A nanobody against Immunity protein 51 from Chryseolinea

The binder covers a patch of strands and loops on Immunity protein 51 from Chryseolinea, where exposed aromatic side chains lie among charged, mostly acidic ones. All structures here are computed, and each outcome is a prediction about binding rather than a measurement.

Target sequence: MSLLSSTRYKFSFRPAYGSDKMLIEFITGAEREEFLPDFLDALKSFNPKLESTLDLWMNDEIQVNVNSDLGNFSLSKDIWGFAFAWADENQQCVKKISDLLAHDHRFEAVDHLDKV

Starting nanobody: QVQLVESGGGLVQPGGSLRLSCAASGSTSGIKVMGWYRQAPGEQRESVASMIIYGKAFYADSVKGRFTISRDNAKNTVALQMNSLKPEDTAVYYCHAVRIIDHPRDQYWGQGTQVTVSS

Folding the sequences together gives this model.
Amino acid sequence: MSLLSSTRYKFSFRPAYGSDKMLIEFITGAEREEFLPDFLDALKSFNPKLESTLDLWMNDEIQVNVNSDLGNFSLSKDIWGFAFAWADENQQCVKKISDLLAHDHRFEAVDHLDKV
Amino acid sequence: QVQLVESGGGLVQPGGSLRLSCAASGSTSGIKVMGWYRQAPGEQRESVASMIIYGKAFYADSVKGRFTISRDNAKNTVALQMNSLKPEDTAVYYCHAVRIIDHPRDQYWGQGTQVTVSS
């Protein structure tokens, strides 16, 4: 039973389909306006800086590319609430992000098998 | 490798109704979103309605209260009930589907079906 005001976002640290590369899947809450600011705030100790943003309008999706002290990574989100974070060239970056999110009161790590 | 086939378009008078249907076939695993876009001559294609696999629907403001999207996940079909049609609803309506497994997404489009609202 949570004693905090709310957990806003659930996520899973899991392999990408057909790959040994890990990624973060955001399962609930990513459609909220606060999601991207809250995500970047959770990483603030590692100085995230938006390097570029891609408007993928045909999917109602954006992709942001981020520089940080953990390394460079990407995050995508859409209007429907599907969002992912990945760094195919720096898997330790994704793992460290997952660990940081798991210790932030707004985020809850869940087992990716429960999603299936 | 996903094919989308629309049906149900046609000519209707203002105030009338039409029901569009779309069936997905082929490699449909991982399709999380199905919906409808439309495009009038000389305009950009715009979102009309979409529904995620978990049942939540999204509508353009211009169609809220008049259009209803429904989805049969087992048959990979989506339908759009269009009521109280107006001349400004005249467009080619395209079925749209998005496969979402990981960060690169695949999207698929039907060939479109004409809806004409005219006296």

Numbering is sequential along each chain, with no antibody scheme. Initially, the binder's CDR1 and CDR2 loops gather around target W80 and F82, while CDR3 stretches from target R14 and Y17 to E61 and D78. Substitutions are always in the binder. Each variant is built on and compared with the template, the best design so far.

I52Q/V98T/D102E/R105K is predicted to be strongly deleterious. The variant cannot be placed reliably on the target, so its contacts are unknown. In the template, I52 and V98 lie against target W80, D102 forms a salt bridge with target R14, and R105 bridges target E61 and D78. Both charges survive, but altered reach and a more polar surface beside W80 could each be costly.

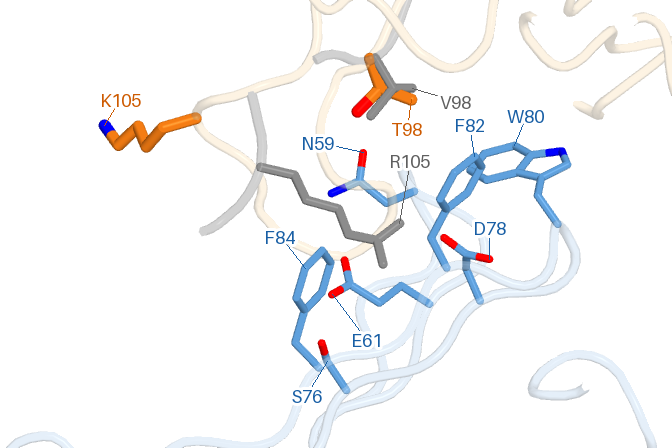
R105K and V98T overlaid on the template's pose near target E61, D78 and W80, with old side chains gray, new ones orange and target residues blue. These views use one predicted model apiece and draw its polar contacts as dashes; a bond that most other predictions lack is treated as absent in the text.

For I52V/Y54W/I101V/D102I, predicted affinity is much lower, and no dependable binding geometry emerges. Isoleucine cannot reproduce the salt bridge from D102 to target R14. That is one possible cause, although the other substitutions also reshape contacts with target Y17, W80 and F82.

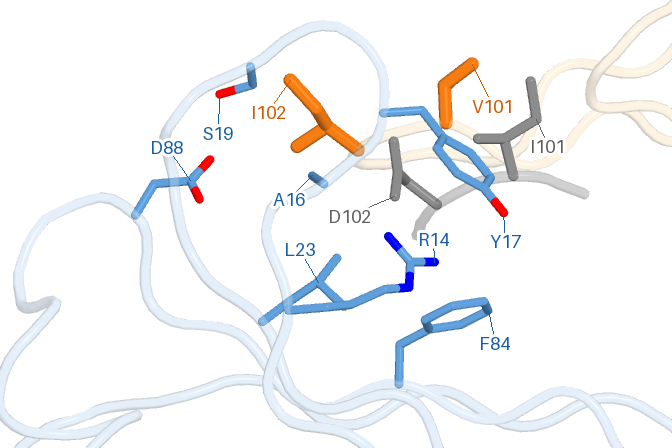
D102I and I101V near target R14, A16 and Y17.

The predicted effect of V98T/I101M is strongly negative, again with an uncertain placement. Threonine puts a hydroxyl where valine meets target W80, and flexible methionine replaces the branched side chain resting on target Y17. Either could loosen the fit.

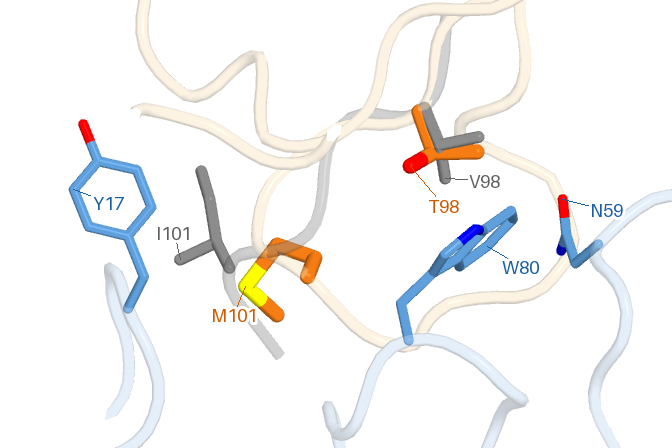
I101M and V98T overlaid on the template's pose near target Y17 and W80.

V33I/F58I/I101Y/H103K is computed to be highly unfavorable and yields no trustworthy complex. It removes the ring of F58 from target W80 and that of H103 from target F84 and W86. Flat rings suit such aromatic surfaces, but their loss cannot be separated from the added bulk at 33 and 101.

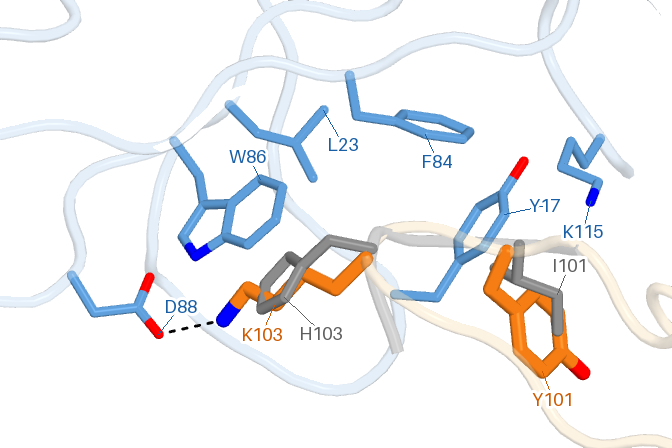
H103K and I101Y near target Y17, F84 and W86.

Y54R/P104L is predicted to be beneficial and becomes the template. Y54 lay against target F82, whereas R54 has no persistent partner, and neither proline nor leucine at 104 has one. The backbone hydrogen bond from binder I101 to target R14 also disappears. The contacts do not explain the gain.

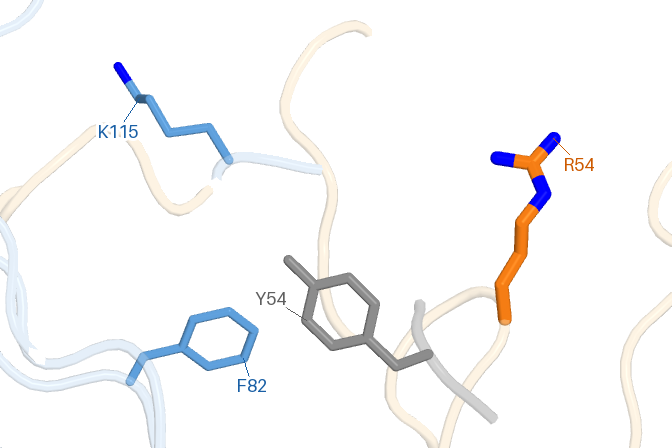
Y54R with target F82 and K115.

With I52L/R105S, predicted affinity is lower. Leucine keeps the contacts with target W80 and F82. Serine still hydrogen-bonds to target E61, but gives up arginine's salt bridges to E61 and D78 and its bond to the F82 backbone. A short, neutral side chain probably serves this acidic spot poorly.

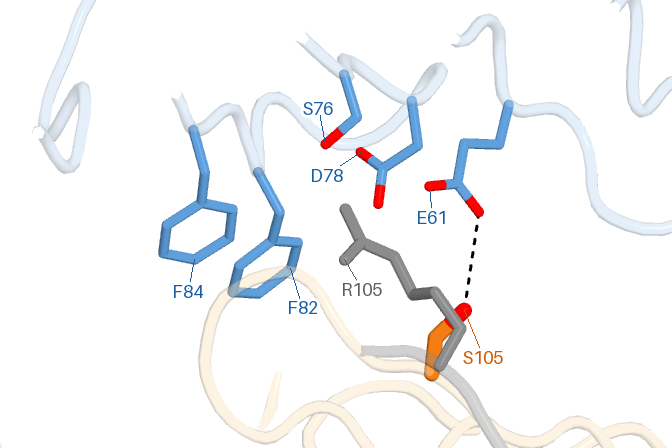
R105S near target E61, D78 and F82.

K32G/S50D has a negative predicted effect. Glycine hardly reaches target F82, against which the lysine rested, while D50 retains serine's hydrogen bond to target W80. The missing side chain at 32 or a charge beside the tryptophan may be responsible, and a new bond from binder Q107 to the target M58 backbone does not compensate.

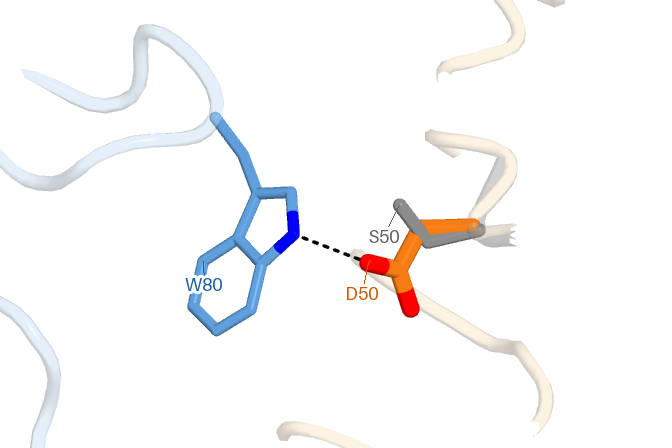
S50D beside target W80, with the old binder overlaid on the new pose.

K32F/I100V/D102N/H103E is predicted to be severely deleterious. The modelled arrangement is too uncertain to read. The substitutions trim I100, which contacts target F82, and put a carboxylate where H103 meets target F84 and W86, plausibly a poor match for those rings. The shares of K32F and D102N are unknown.

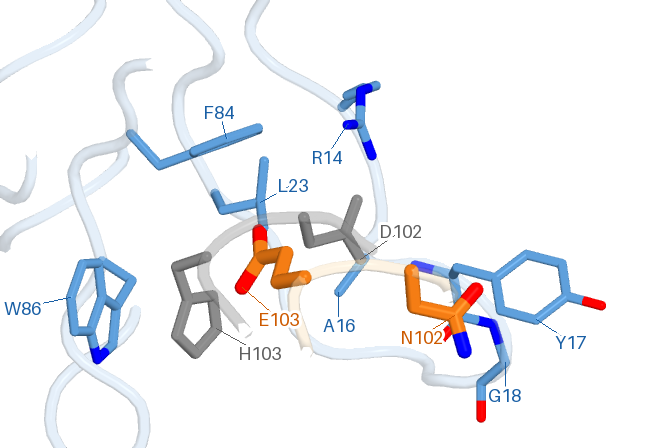
D102N and H103E overlaid on the template's pose near target R14, F84 and W86.

I52S/V98E/D102N/Q107E is computed to be unfavorable. S52 still touches target W80 and F82, and N102 replaces the salt bridge to target R14 with a hydrogen bond. However, E98 only grazes W80, binder S50 loses its hydrogen bond to that residue, and E107 makes little contact. Adding two carboxylates near an acidic surface may contribute too.

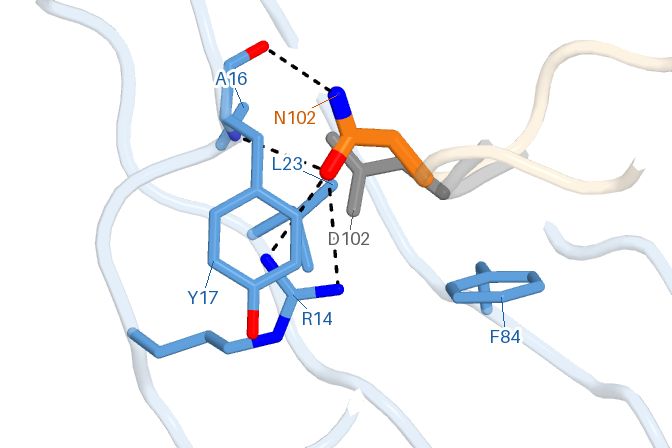
D102N among target R14, A16, Y17 and L23.

Predicted affinity is far lower for D102Y/R105L, whose position on the target is unresolved. The pair removes the CDR3 salt bridges to target R14 on one side and E61 and D78 on the other. Leucine offers the acids no polar partner, and tyrosine may be too large for the site at 102.

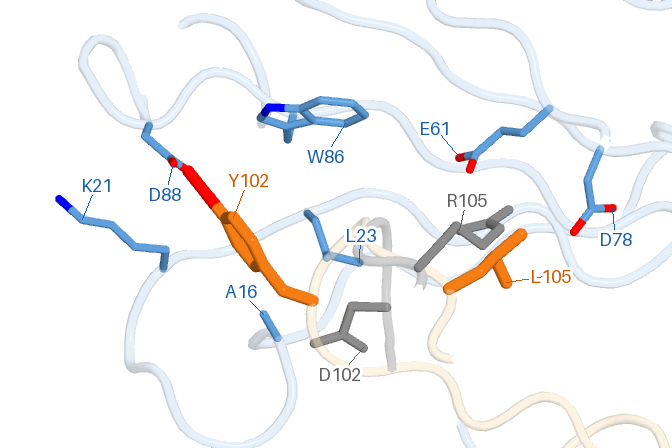
D102Y and R105L near target A16, L23, E61 and D78.

The predicted effect of V33Y/F58L is strongly negative. Y33 touches target F82 as well as W80, and L58 touches target I79 as well as W80. Meanwhile, binder S50 loses its hydrogen bond to W80 and binder V98 its contact with the ring. This suggests that shifting the bulk around the tryptophan spoils its fit, despite the added neighbors.

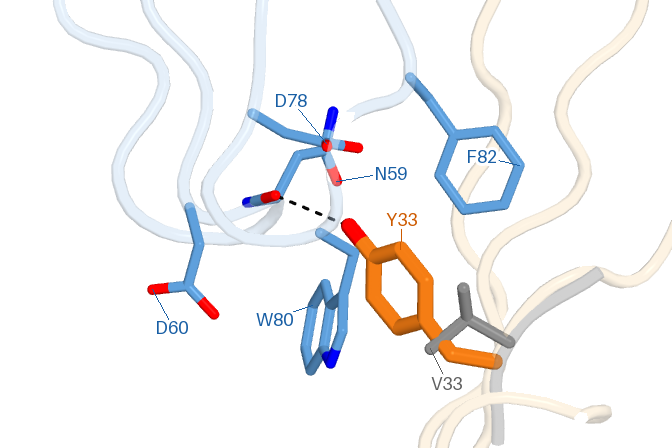
V33Y near target W80 and F82.

S50R/F58G is computed to be very unfavorable, with no credible docked structure. Both positions border target W80 in the template. A long arginine may crowd the space where serine makes its hydrogen bond, and glycine takes away an aromatic wall.

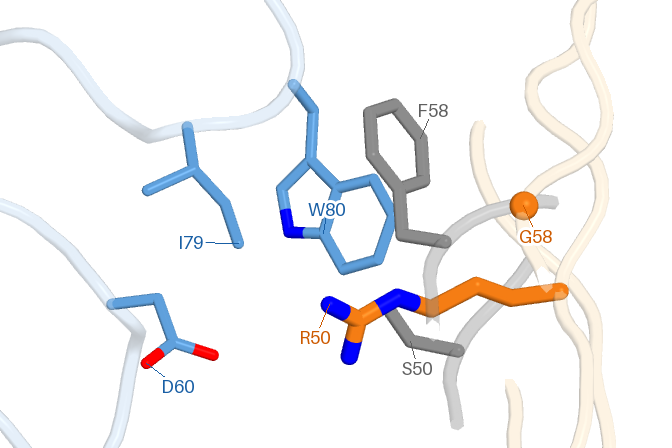
S50R and F58G near target I79 and W80.

For V33Q/S50L/I100Y/D102Y, predicted affinity is much lower and the binding mode is uncertain. All four side chains grow, around target W80, F82 and R14, and leucine cannot make the hydrogen bond of S50. Crowding is a reasonable guess, though no single culprit can be named.

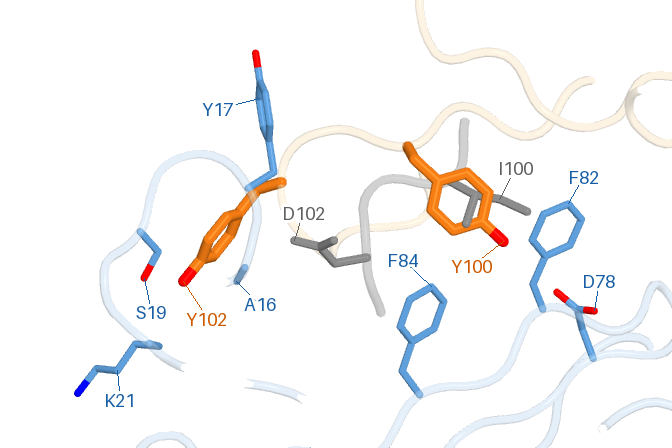
D102Y and I100Y overlaid on the template's pose near target A16, Y17 and F82.

S29F/K32R/V33I/D102N is predicted to be beneficial and is carried forward as the template. F29 rests against target Y17 and V116, where serine had no lasting contact. R32 keeps the contact with target F82 and adds salt bridges to target E25 and D114, despite lying near the positive target R14. I33 touches both W80 and F82, and N102 holds R14 through a hydrogen bond instead of a salt bridge.

Elsewhere, binder R54 now pairs with target D114 and bonds to the I27 backbone, and binder I53 meets target V116, while binder S50 and V98 lose nonpolar contact with W80. The wider footprint toward the target's C-terminus probably explains the gain, but no substitution is isolated.

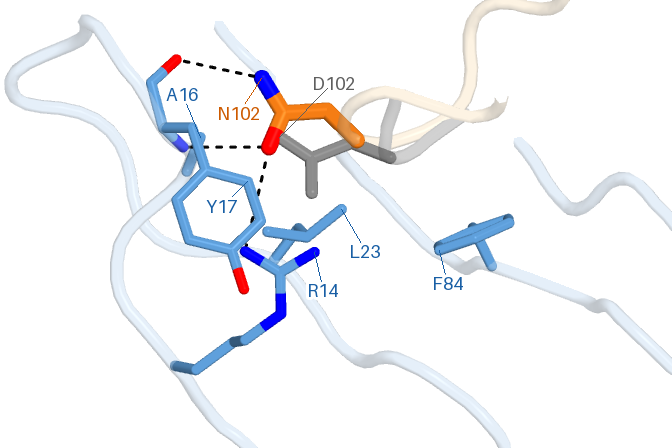
D102N with target R14, A16 and Y17.

I33V/I52N/R54Y/N102D has a negative predicted effect. V33 still meets target W80 and F82, and N52 trades contact with the W80 ring for a bond to its backbone. D102 regains the salt bridge to target R14. Y54 lies against target I27 and F82, but lacks arginine's salt bridge to D114 and bond to the I27 backbone, a plausible source of the loss.

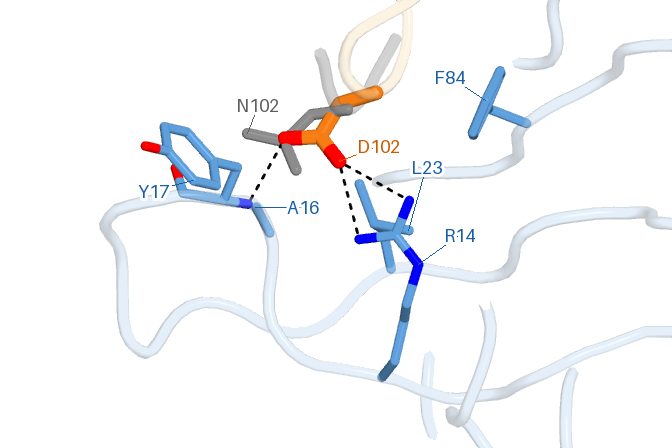
N102D near target R14, A16 and L23.

I33V/I52N alone is predicted to be roughly neutral, and the template stays. V33 keeps its partners, N52 again bonds to the target W80 backbone, and binder H96 and V98 pick up contact with W80, perhaps offsetting the smaller nonpolar surface. The previous variant's loss therefore points to R54Y, N102D or both.

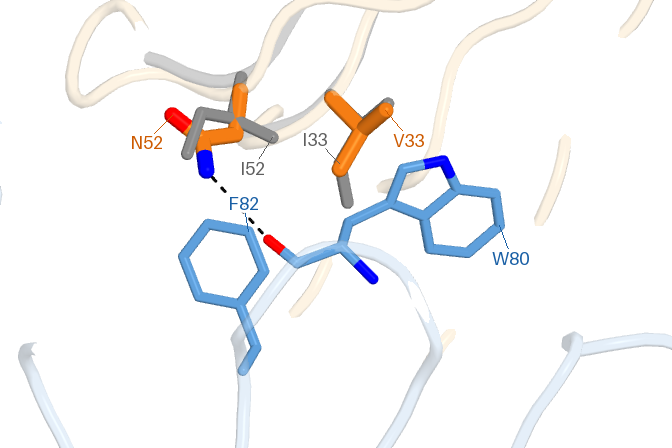
I33V and I52N beside target W80 and F82.

The best design overall carries S29F/K32R/V33I/Y54R/D102N/P104L. Its predicted affinity is much higher than that of the starting nanobody, and its interface is modelled with confidence.

Final sequence: QVQLVESGGGLVQPGGSLRLSCAASGSTFGIRIMGWYRQAPGEQRESVASMIIRGKAFYADSVKGRFTISRDNAKNTVALQMNSLKPEDTAVYYCHAVRIINHLRDQYWGQGTQVTVSS

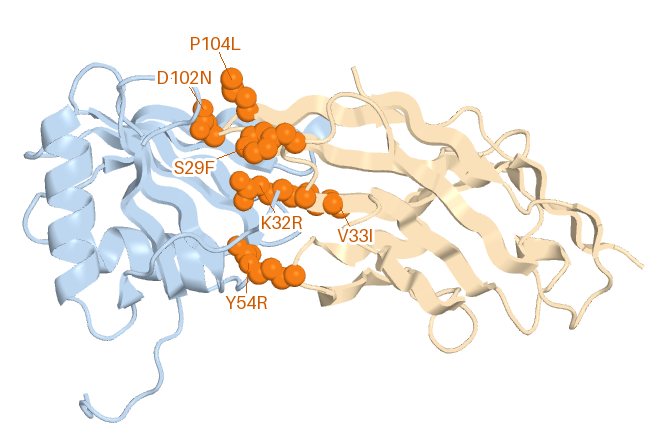
The final complex, with the target pale blue, the binder pale orange and side chains that differ from the start as orange spheres.

The predictions favor a close fit around the target's aromatic residues. Target W80 and F82 are served by valine or isoleucine at binder position 33, a small hydrogen-bonding S50, aromatic F58 and nonpolar I100, while H103 covers target F84 and W86. Position 52 accepts isoleucine or, at least alongside V33, asparagine.

Around this center, the predictions favor arginines facing the target's acids: binder R105 toward E61 and D78, R32 toward E25 and D114, and R54 toward D114. The best design also extends an aromatic F29 to target Y17 and V116. Position 102 suits a compact polar side chain, asparagine or aspartate, that can bond to target R14.

Changes to avoid are bulky residues at 50 or 102, tyrosine at 33, loss of the rings at 58 or 103, polar replacements for V98, and substitution of R105. Each appears only in variants with lower predicted affinity, though always with other substitutions, so these cautions are inferences from combinations.